Scientist: The target is a HEPN domain-containing protein from Burkholderia.

Target sequence: MVAQTYRRIDLALAQLDAALRLFLEYREFAAAITLAGAAEEVLGKEVNRRGRQVALDRRVIRYAAQDRKDAIAEANRVRNALKHFGDHEQSDITADLEEAARWMLERACENAHQLELEVPRSDAFGAWYHKMLIERHAAPPTEQPTIE

Starting minibinder: MDEEERRELIEEAIEIIEELEEEIEELRKDGKNGGFGDMPYFNEELEILEGELRFLKRKLKRHDPDPLEFIEEMVEETVRALESVAERMEEFKR

Modelled complex:
């Protein structure tokens, strides 16, 4: 085996593609969140170096400007829980993992697109996204039980 | 359909998408001004719609081989979803 040199951007794209495959084909949401989060961060640093708007920053601006640290922590809450378990952290997390994975994948893809990079499964993710949108806004809820 | 006609239709579709993006931003401003700053559900709904529009605009800019009729249908479905969100936000204002 011989050590080889890689561009970090190329490795981030490979991680993003693997995360998309895990999400779309295997429904392995926790793994997808972790890989997409790693890719989102590396791609985001390059977006920032080029003076363009990072997907996370655009979303943070949309919260109240007062508490940027809290907005960033909330945007990364699930990813951070998957990476970190310290003395002061709870052993359990409550989350919709599919939604958290969708969110992180969208951020990573947005960063890649800001860099004009091709994301191999981007069209498949877009098709999944459209179907999710349709299902979210289909069928009236008036016939569903809404008892609280 | 010739190449020029297709290009013009793509440009029109992109303009419609960009108008929808502006409507979403206006709804966000209305939500903040109306006290919806603490309504994460509507913020998430609007971000989902923006995500869809972003994917559609990218397909159009790449001259994706999908039929323009199919893309037009996806835009129309996104418009209906946006109208549904706007109506629900208005009901929260009373």
């Amino acid at each position: 085996m011989v050590a080889q040199t890689y561009r970090r951007i190329d490795l981030a794209l490979a991680q993003l593609d693997a995360a998309l495959r895990l999400f779309l084909e295997y429904r392995e949401f926790a793994a997808a969140i972790t890989l997409a989060g790693a890719a989102e961060e590396v791609l985001g640093k390059e977006v920032n170096r080029r003076g363009r708007q990072v997907a996370l920053d655009r979303r943070v601006i949309r919260y109240a400007a007062q508490d940027r640290k809290d907005a960033i922590a909330e945007a990364n809450r699930v990813r951070n829980a998957l990476k970190h378990f310290g003395d002061h952290e709870q052993s359990d997390i409550t989350a919709d993992l599919e939604e958290a994975a969708r969110w992180m994948l969208e951020r990573a893809c947005e960063n890649a697109h800001q860099l004009e990079l091709e994301v191999p499964r981007s069209d498949a993710f877009g098709a999944w996204y459209h179907k999710m949108l349709i299902e979210r806004h289909a069928a009236p809820p008036t016939e569903q039980p809404t008892i609280e | 359909m010739d190449e020029e006609e297709r290009r013009e239709l793509i440009e029109e579709a992109i303009e419609i998408i960009e108008e929808l993006e502006e409507e979403i931003e206006e709804l966000r401003k209305d939500g903040k001004n109306g006290g919806f700053g603490d309504m994460p559900y509507f913020n998430e709904e609007l971000e989902i719609l923006e995500g869809e529009l972003r994917f559609l605009k990218r397909k159009l800019k790449r001259h994706d081989p999908d039929p323009l009729e199919f893309i037009e249908e996806m835009v129309e479905e996104t418009v209906r979803a946006l109208e549904s969100v706007a109506e629900r936000m208005e009901e929260f204002k009373r």

All structures and outcomes here are computed predictions, not assay measurements.

Does I48→W + R58→Y in the binder improve binding, or is it a liability?

Colleague: It's predicted to be a major liability. Binder I48 packs against target Y129, M132 and R136, while binder R58 hydrogen-bonds to target H113. The variant has no reliable placement on the target. Either ring may be too bulky.

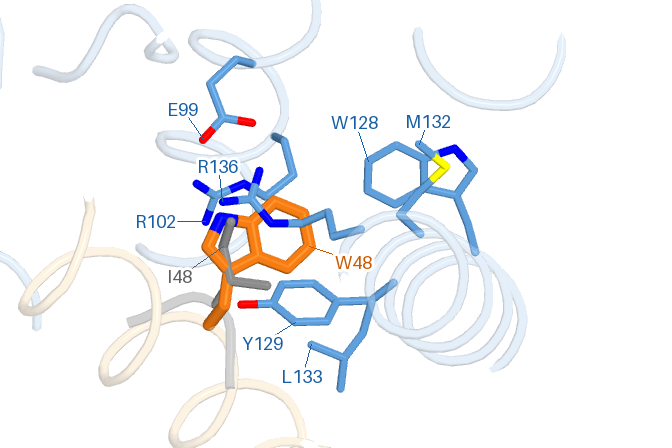
I48→W near target Y129, M132 and R136, with the old side chain gray, the new one orange and target residues blue. Each close-up shows one of several predicted models, with close polar atoms joined by dashes; a bond that most other predictions lack is treated as absent in the text.

Scientist: Would you label A81→K beneficial, detrimental or neutral?

Colleague: Strongly detrimental, as predicted. A81, on the binder's third helix, sits against target L133 and H137. With lysine, no convincing complex forms, which suggests too little room for a long, charged side chain.

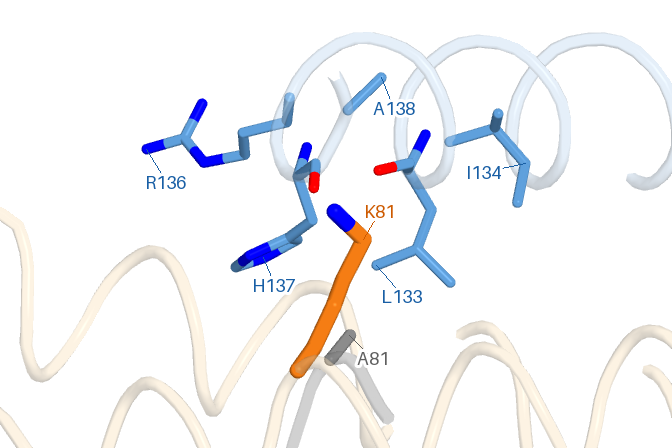
A81→K, overlaid on the earlier pose, near target L133 and H137.

Scientist: Is binding lower or higher after K32→Y + E45→K?

Colleague: Predicted binding is essentially the same. Binder position 32 trades a hydrogen bond to target R62's backbone for packing on target Y63. Binder E45 loses its salt bridge to target R136 and hydrogen bond to H137, which lysine only grazes. Those bonds may be dispensable, or the tyrosine may compensate. We keep the starting design.

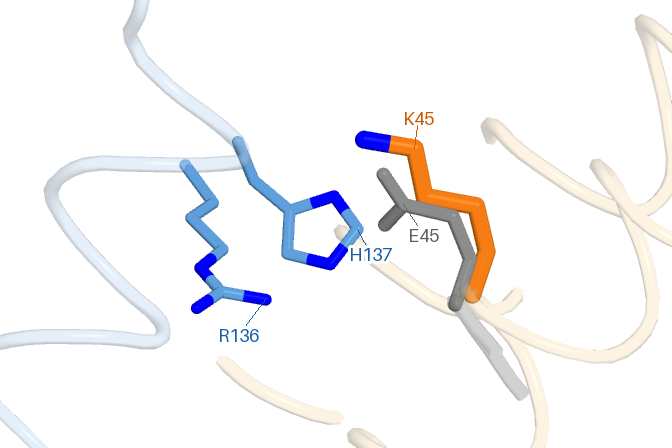
E45→K near target R136 and H137.

Scientist: How does E77→R + S84→R affect recognition of the target?

Colleague: Predicted recognition suffers badly, with no dependable pose. Binder E77 hydrogen-bonds to target H130 and packs on I134, while binder S84 just brushes target H137. Arginine can't accept a hydrogen bond as glutamate does, though crowding at 84 could also matter.

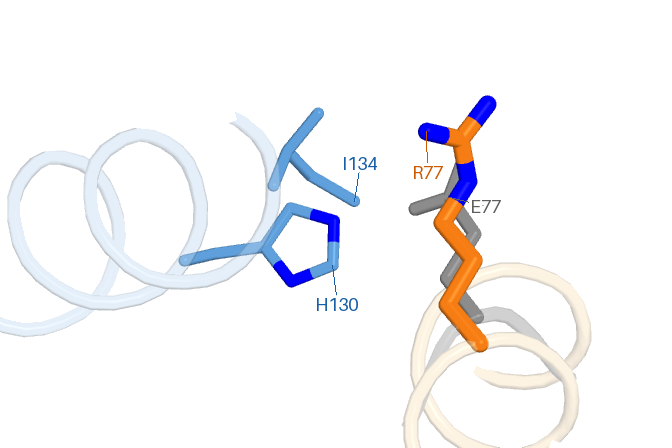
E77→R, overlaid on the earlier pose, near target H130 and I134.

Scientist: Does F55→H + M74→K help or hurt?

Colleague: It's expected to hurt greatly, leaving the placement uncertain. F55, on the binder's second helix, lies against target F125, G126 and Y129, and binder M74 rests on target H130. Both swaps make nonpolar contacts more polar, so either could be responsible.

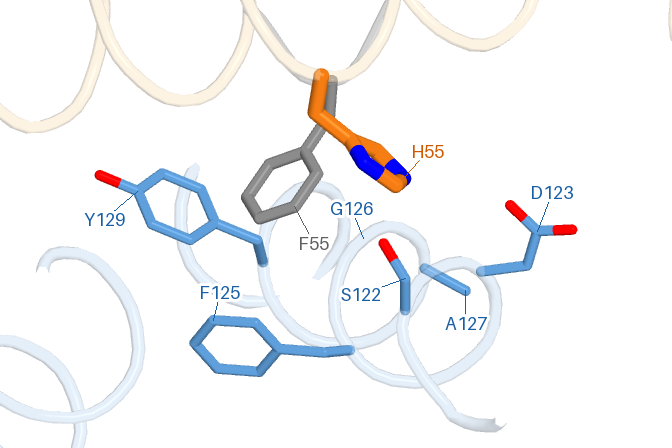
F55→H, overlaid on the earlier pose, near target F125, G126 and Y129.

Scientist: Which label fits R62→N in the binder: beneficial, detrimental or neutral?

Colleague: Detrimental, by a wide predicted margin. This loop arginine forms a salt bridge with target D123. Asparagine is shorter and uncharged, and the variant finds no secure pose, so that bridge probably helps anchor the binder.

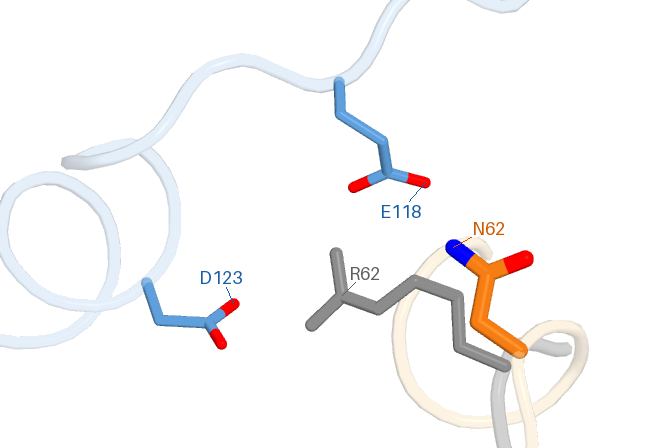
Binder R62→N, overlaid on the earlier pose, near target E118 and D123.

Scientist: Is binding higher or lower with I48→R + E50→Y?

Colleague: Far lower in the prediction, with no trustworthy complex. Binder position 48 puts a positive charge where isoleucine packed on target M132 and R136. Binder E50 gives up the charge that paired with target R58 and R62. Either could be costly.

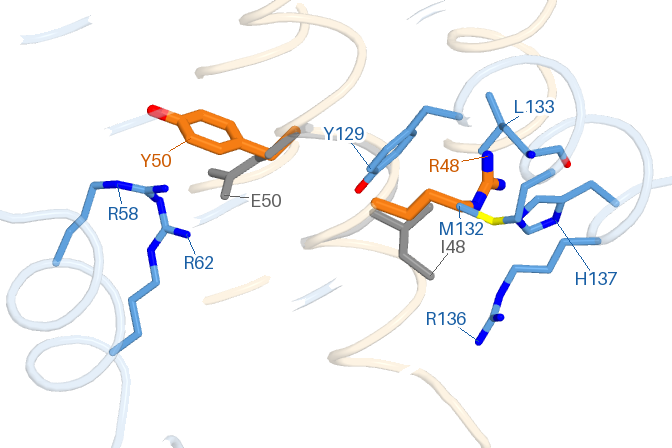
I48→R + E50→Y, overlaid on the earlier pose, near target R58, R62, M132 and R136.

Scientist: Help me understand what F55→L does to recognition.

Colleague: Modelled recognition falls sharply, and the pose becomes unreliable. Leucine is still hydrophobic, so that alone seems insufficient. The binder probably needs a broad, flat ring against target F125, G126 and Y129.

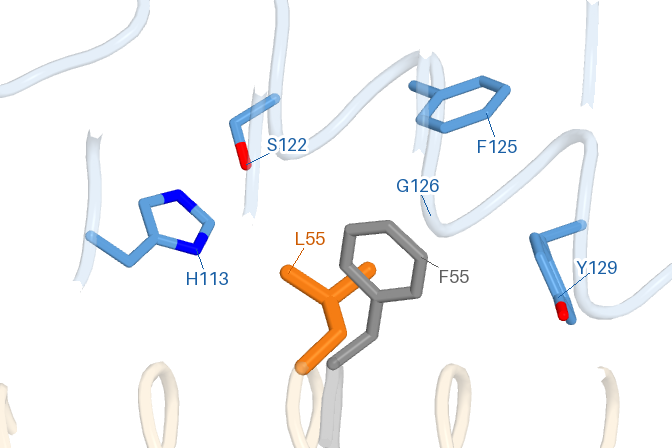
F55→L, overlaid on the earlier pose, near target F125, G126 and Y129.

Scientist: Is R58→K + A81→T in the binder an improvement or a liability?

Colleague: A severe predicted liability, with no settled placement. Lysine keeps the charge but may not reproduce arginine's packing and hydrogen bond on target H113. Threonine adds a branch where alanine met target L133 and H137. Crowding would fit A81→K too, but these swaps aren't separated.

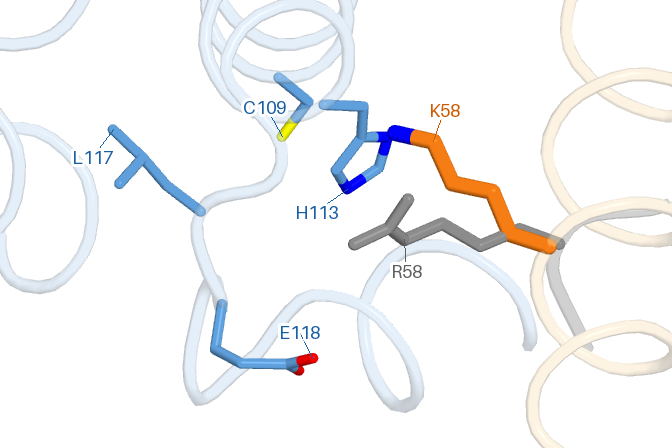
Binder R58→K, overlaid on the earlier pose, near target H113 and L117.

Scientist: Choose a label for E45→R + E52→D: beneficial, detrimental or neutral.

Colleague: Heavily detrimental, as computed, and the pose is in doubt. Binder E52 packs on target Y129, H130 and L133 and hydrogen-bonds to H130, and aspartate may fall short. Arginine at binder 45 would face target R136, but lysine there was tolerated in an earlier pair, so I tentatively suspect position 52.

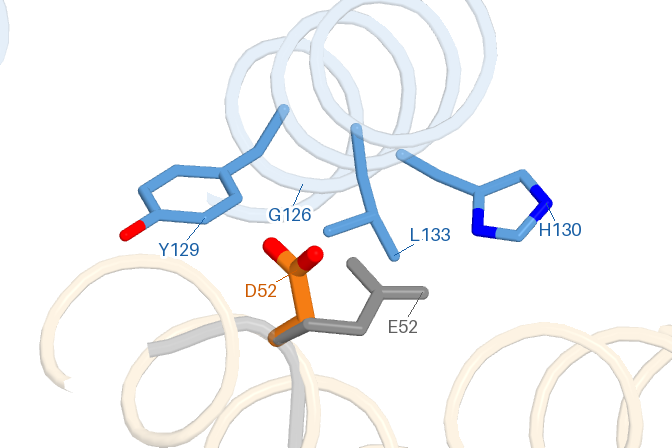
E52→D, overlaid on the earlier pose, near target Y129, H130 and L133.

Scientist: Does binding go down or up after R28→D + E47→D?

Colleague: Predicted binding goes far up. R28, on the binder's first helix, sat against the like-charged target R62, and aspartate makes a salt bridge there instead. Binder position 47 moves from packing on target W103 to salt bridges with target R59 and R62. Binder K32 and N43 also settle against that R62, while binder E25 loses its bridge to it. Better charge matching is the likely reason, though neither swap is isolated. This becomes the best design so far, and we build on it.

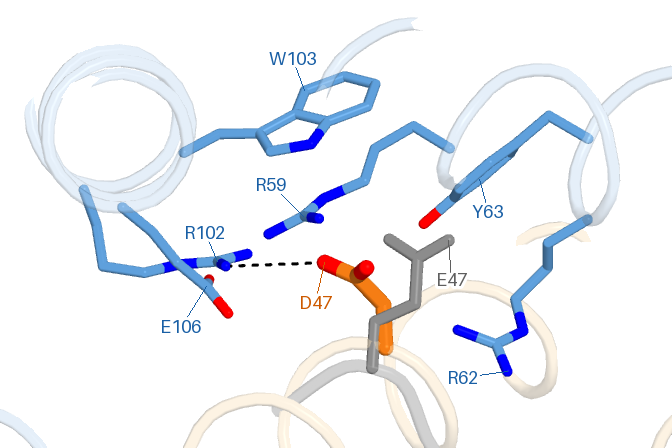
E47→D near target R59, R62 and W103.

Scientist: What is the effect of E44→Y + T78→R on recognition?

Colleague: It's predicted to suffer greatly, with no credible pose. Binder E44 lies near the like-charged target E99 but also bridges to target R136, which tyrosine cannot do. Binder T78 packs on target L133, where arginine may be too large and polar.

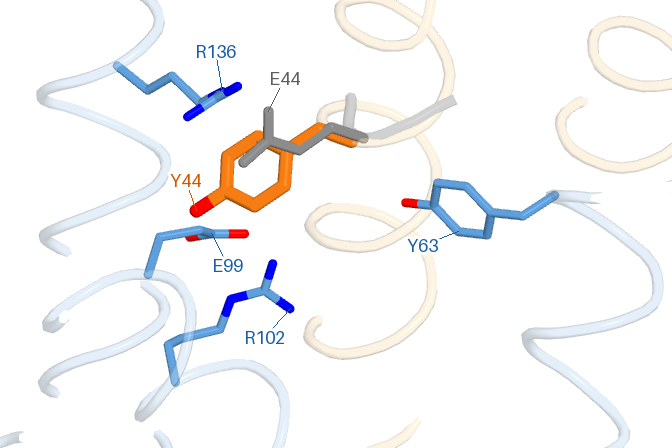
E44→Y, overlaid on the earlier pose, near target E99 and R136.

Scientist: Does L49→M + E52→I improve binding or impair it?

Colleague: It impairs predicted binding substantially. Binder I52 still packs on target Y129 and L133 but loses H130, and M49 loses leucine's faint touch on L133. Binder D47 gains packing on target W103, but hydrogen bonds from binder E45 to target H137 and from binder I48's backbone to target Y129 disappear. Position 52 may need glutamate's reach and polar tip together.

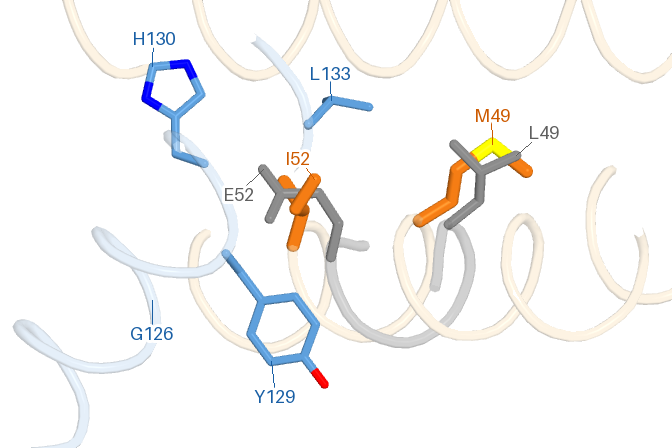
L49→M + E52→I near target Y129, H130 and L133.

Scientist: Is M74→F beneficial, detrimental or neutral?

Colleague: Detrimental in the prediction, though less drastically. Phenylalanine packs on target H130 as methionine did, and binder D47 adds packing on target R59. The contacts don't explain the decline.

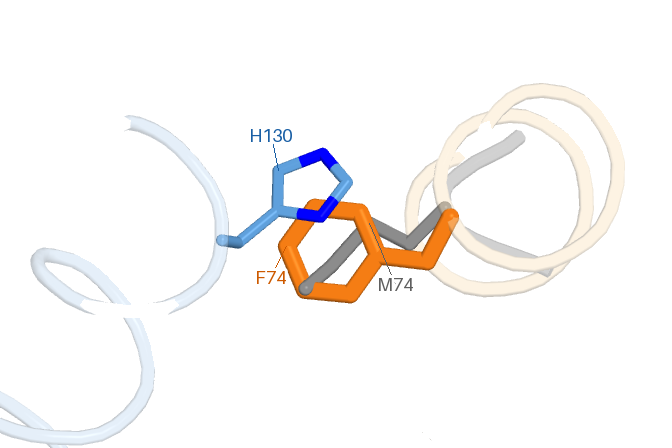
M74→F near target H130.

Scientist: Is binding lower or higher after D28→K + V85→Q?

Colleague: It's expected to be much lower, with no well-defined complex. Lysine removes the salt bridge to target R62 and restores a like-charge pairing. Binder V85 only skims target H137, so the reversal seems the likelier cause, though glutamine may contribute.

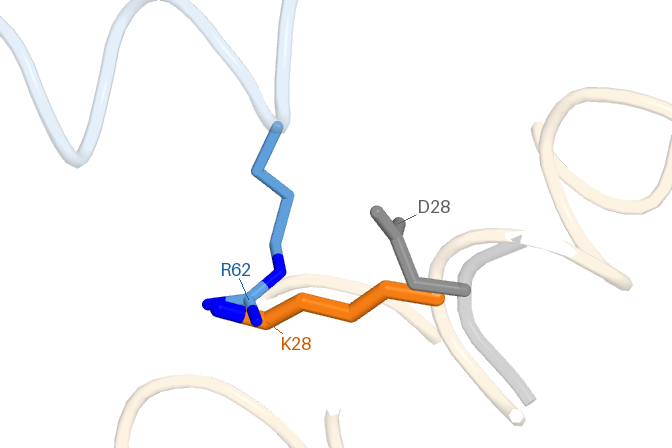
D28→K, overlaid on the earlier pose, near target R62.

Scientist: How well does the binder recognise the target with L46→T + F92→I?

Colleague: Less well, as modelled. Binder L46 packed on target R62, whereas threonine keeps no lasting contact, and position 92 has none before or after. The binder shifts: its K32 and N43 leave target R62, and its Y41 meets target D70, A71 and E74. Leucine may help hold that arginine, though position 92 could act through the binder's fold.

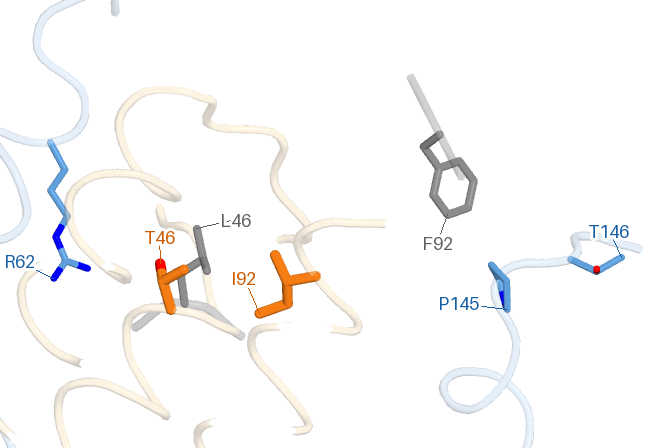
L46→T + F92→I, with target R62, P145 and T146.

Scientist: Does R54→F improve binding, or is it a liability?

Colleague: It improves predicted binding. Binder R54 bridged to target E106 and E110 but sat close to target R58 and R59. Phenylalanine packs on target C109, E110 and H113, while binder F55 gains target E106 and C109, and binder D47 regains target W103. Added packing and less repulsion apparently outweigh the lost bridges. This is now the best design so far.

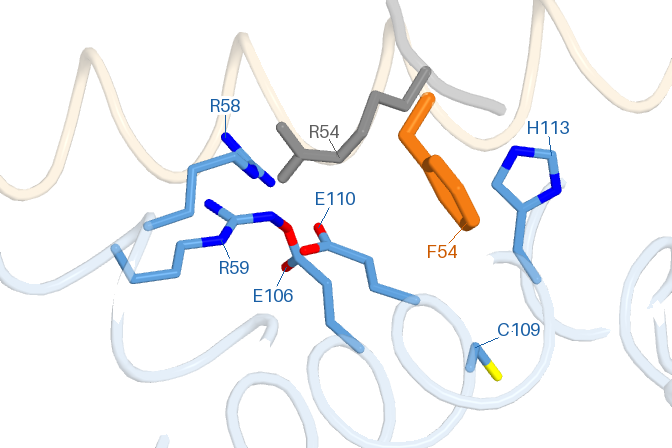
R54→F near target E106, C109, E110 and H113.

Scientist: And F55→V: beneficial, detrimental or neutral?

Colleague: Very detrimental, as predicted, leaving no reliable pose. The binder's ring now spans target E106, C109, F125, G126 and Y129. Valine presumably covers too little of that surface, echoing leucine.

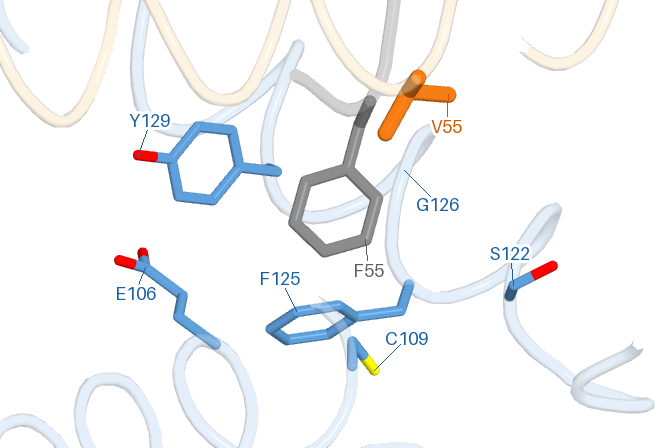
F55→V, overlaid on the earlier pose, near target C109, F125 and Y129.

Scientist: Which design is best overall?

Colleague: The one carrying R28→D + E47→D + R54→F. It's predicted to bind far better than the start, with a confidently modelled interface.

Its sequence is: MDEEERRELIEEAIEIIEELEEEIEELDKDGKNGGFGDMPYFNEELDILEGELFFLKRKLKRHDPDPLEFIEEMVEETVRALESVAERMEEFKR

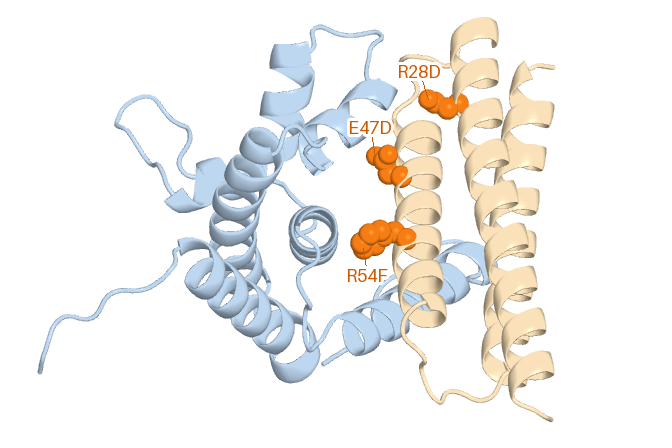
The final complex, with the target pale blue, the binder pale orange and side chains differing from the start as orange spheres.

Scientist: What does this target want from a binder?

Colleague: The predictions favor acidic residues at binder 28, 47 and 50, facing the target's R58, R59 and R62 cluster, with binder L46 packed alongside. They favor phenylalanines at binder 54 and 55, covering the surface from target C109 and H113 to F125 and Y129. Binder 62 favors arginine near target E118 and D123, and binder 81 a small residue against target L133 and H137. Methionine beats phenylalanine at binder 74.

With evidence only from paired swaps, they also favor keeping binder I48 against target M132, binder R58 against target H113, and binder E52 and E77 hydrogen-bonded to target H130. They argue against positive charge facing the target's arginine cluster, smaller side chains at binder 55, bulk at 81, and removing the charge at binder 62.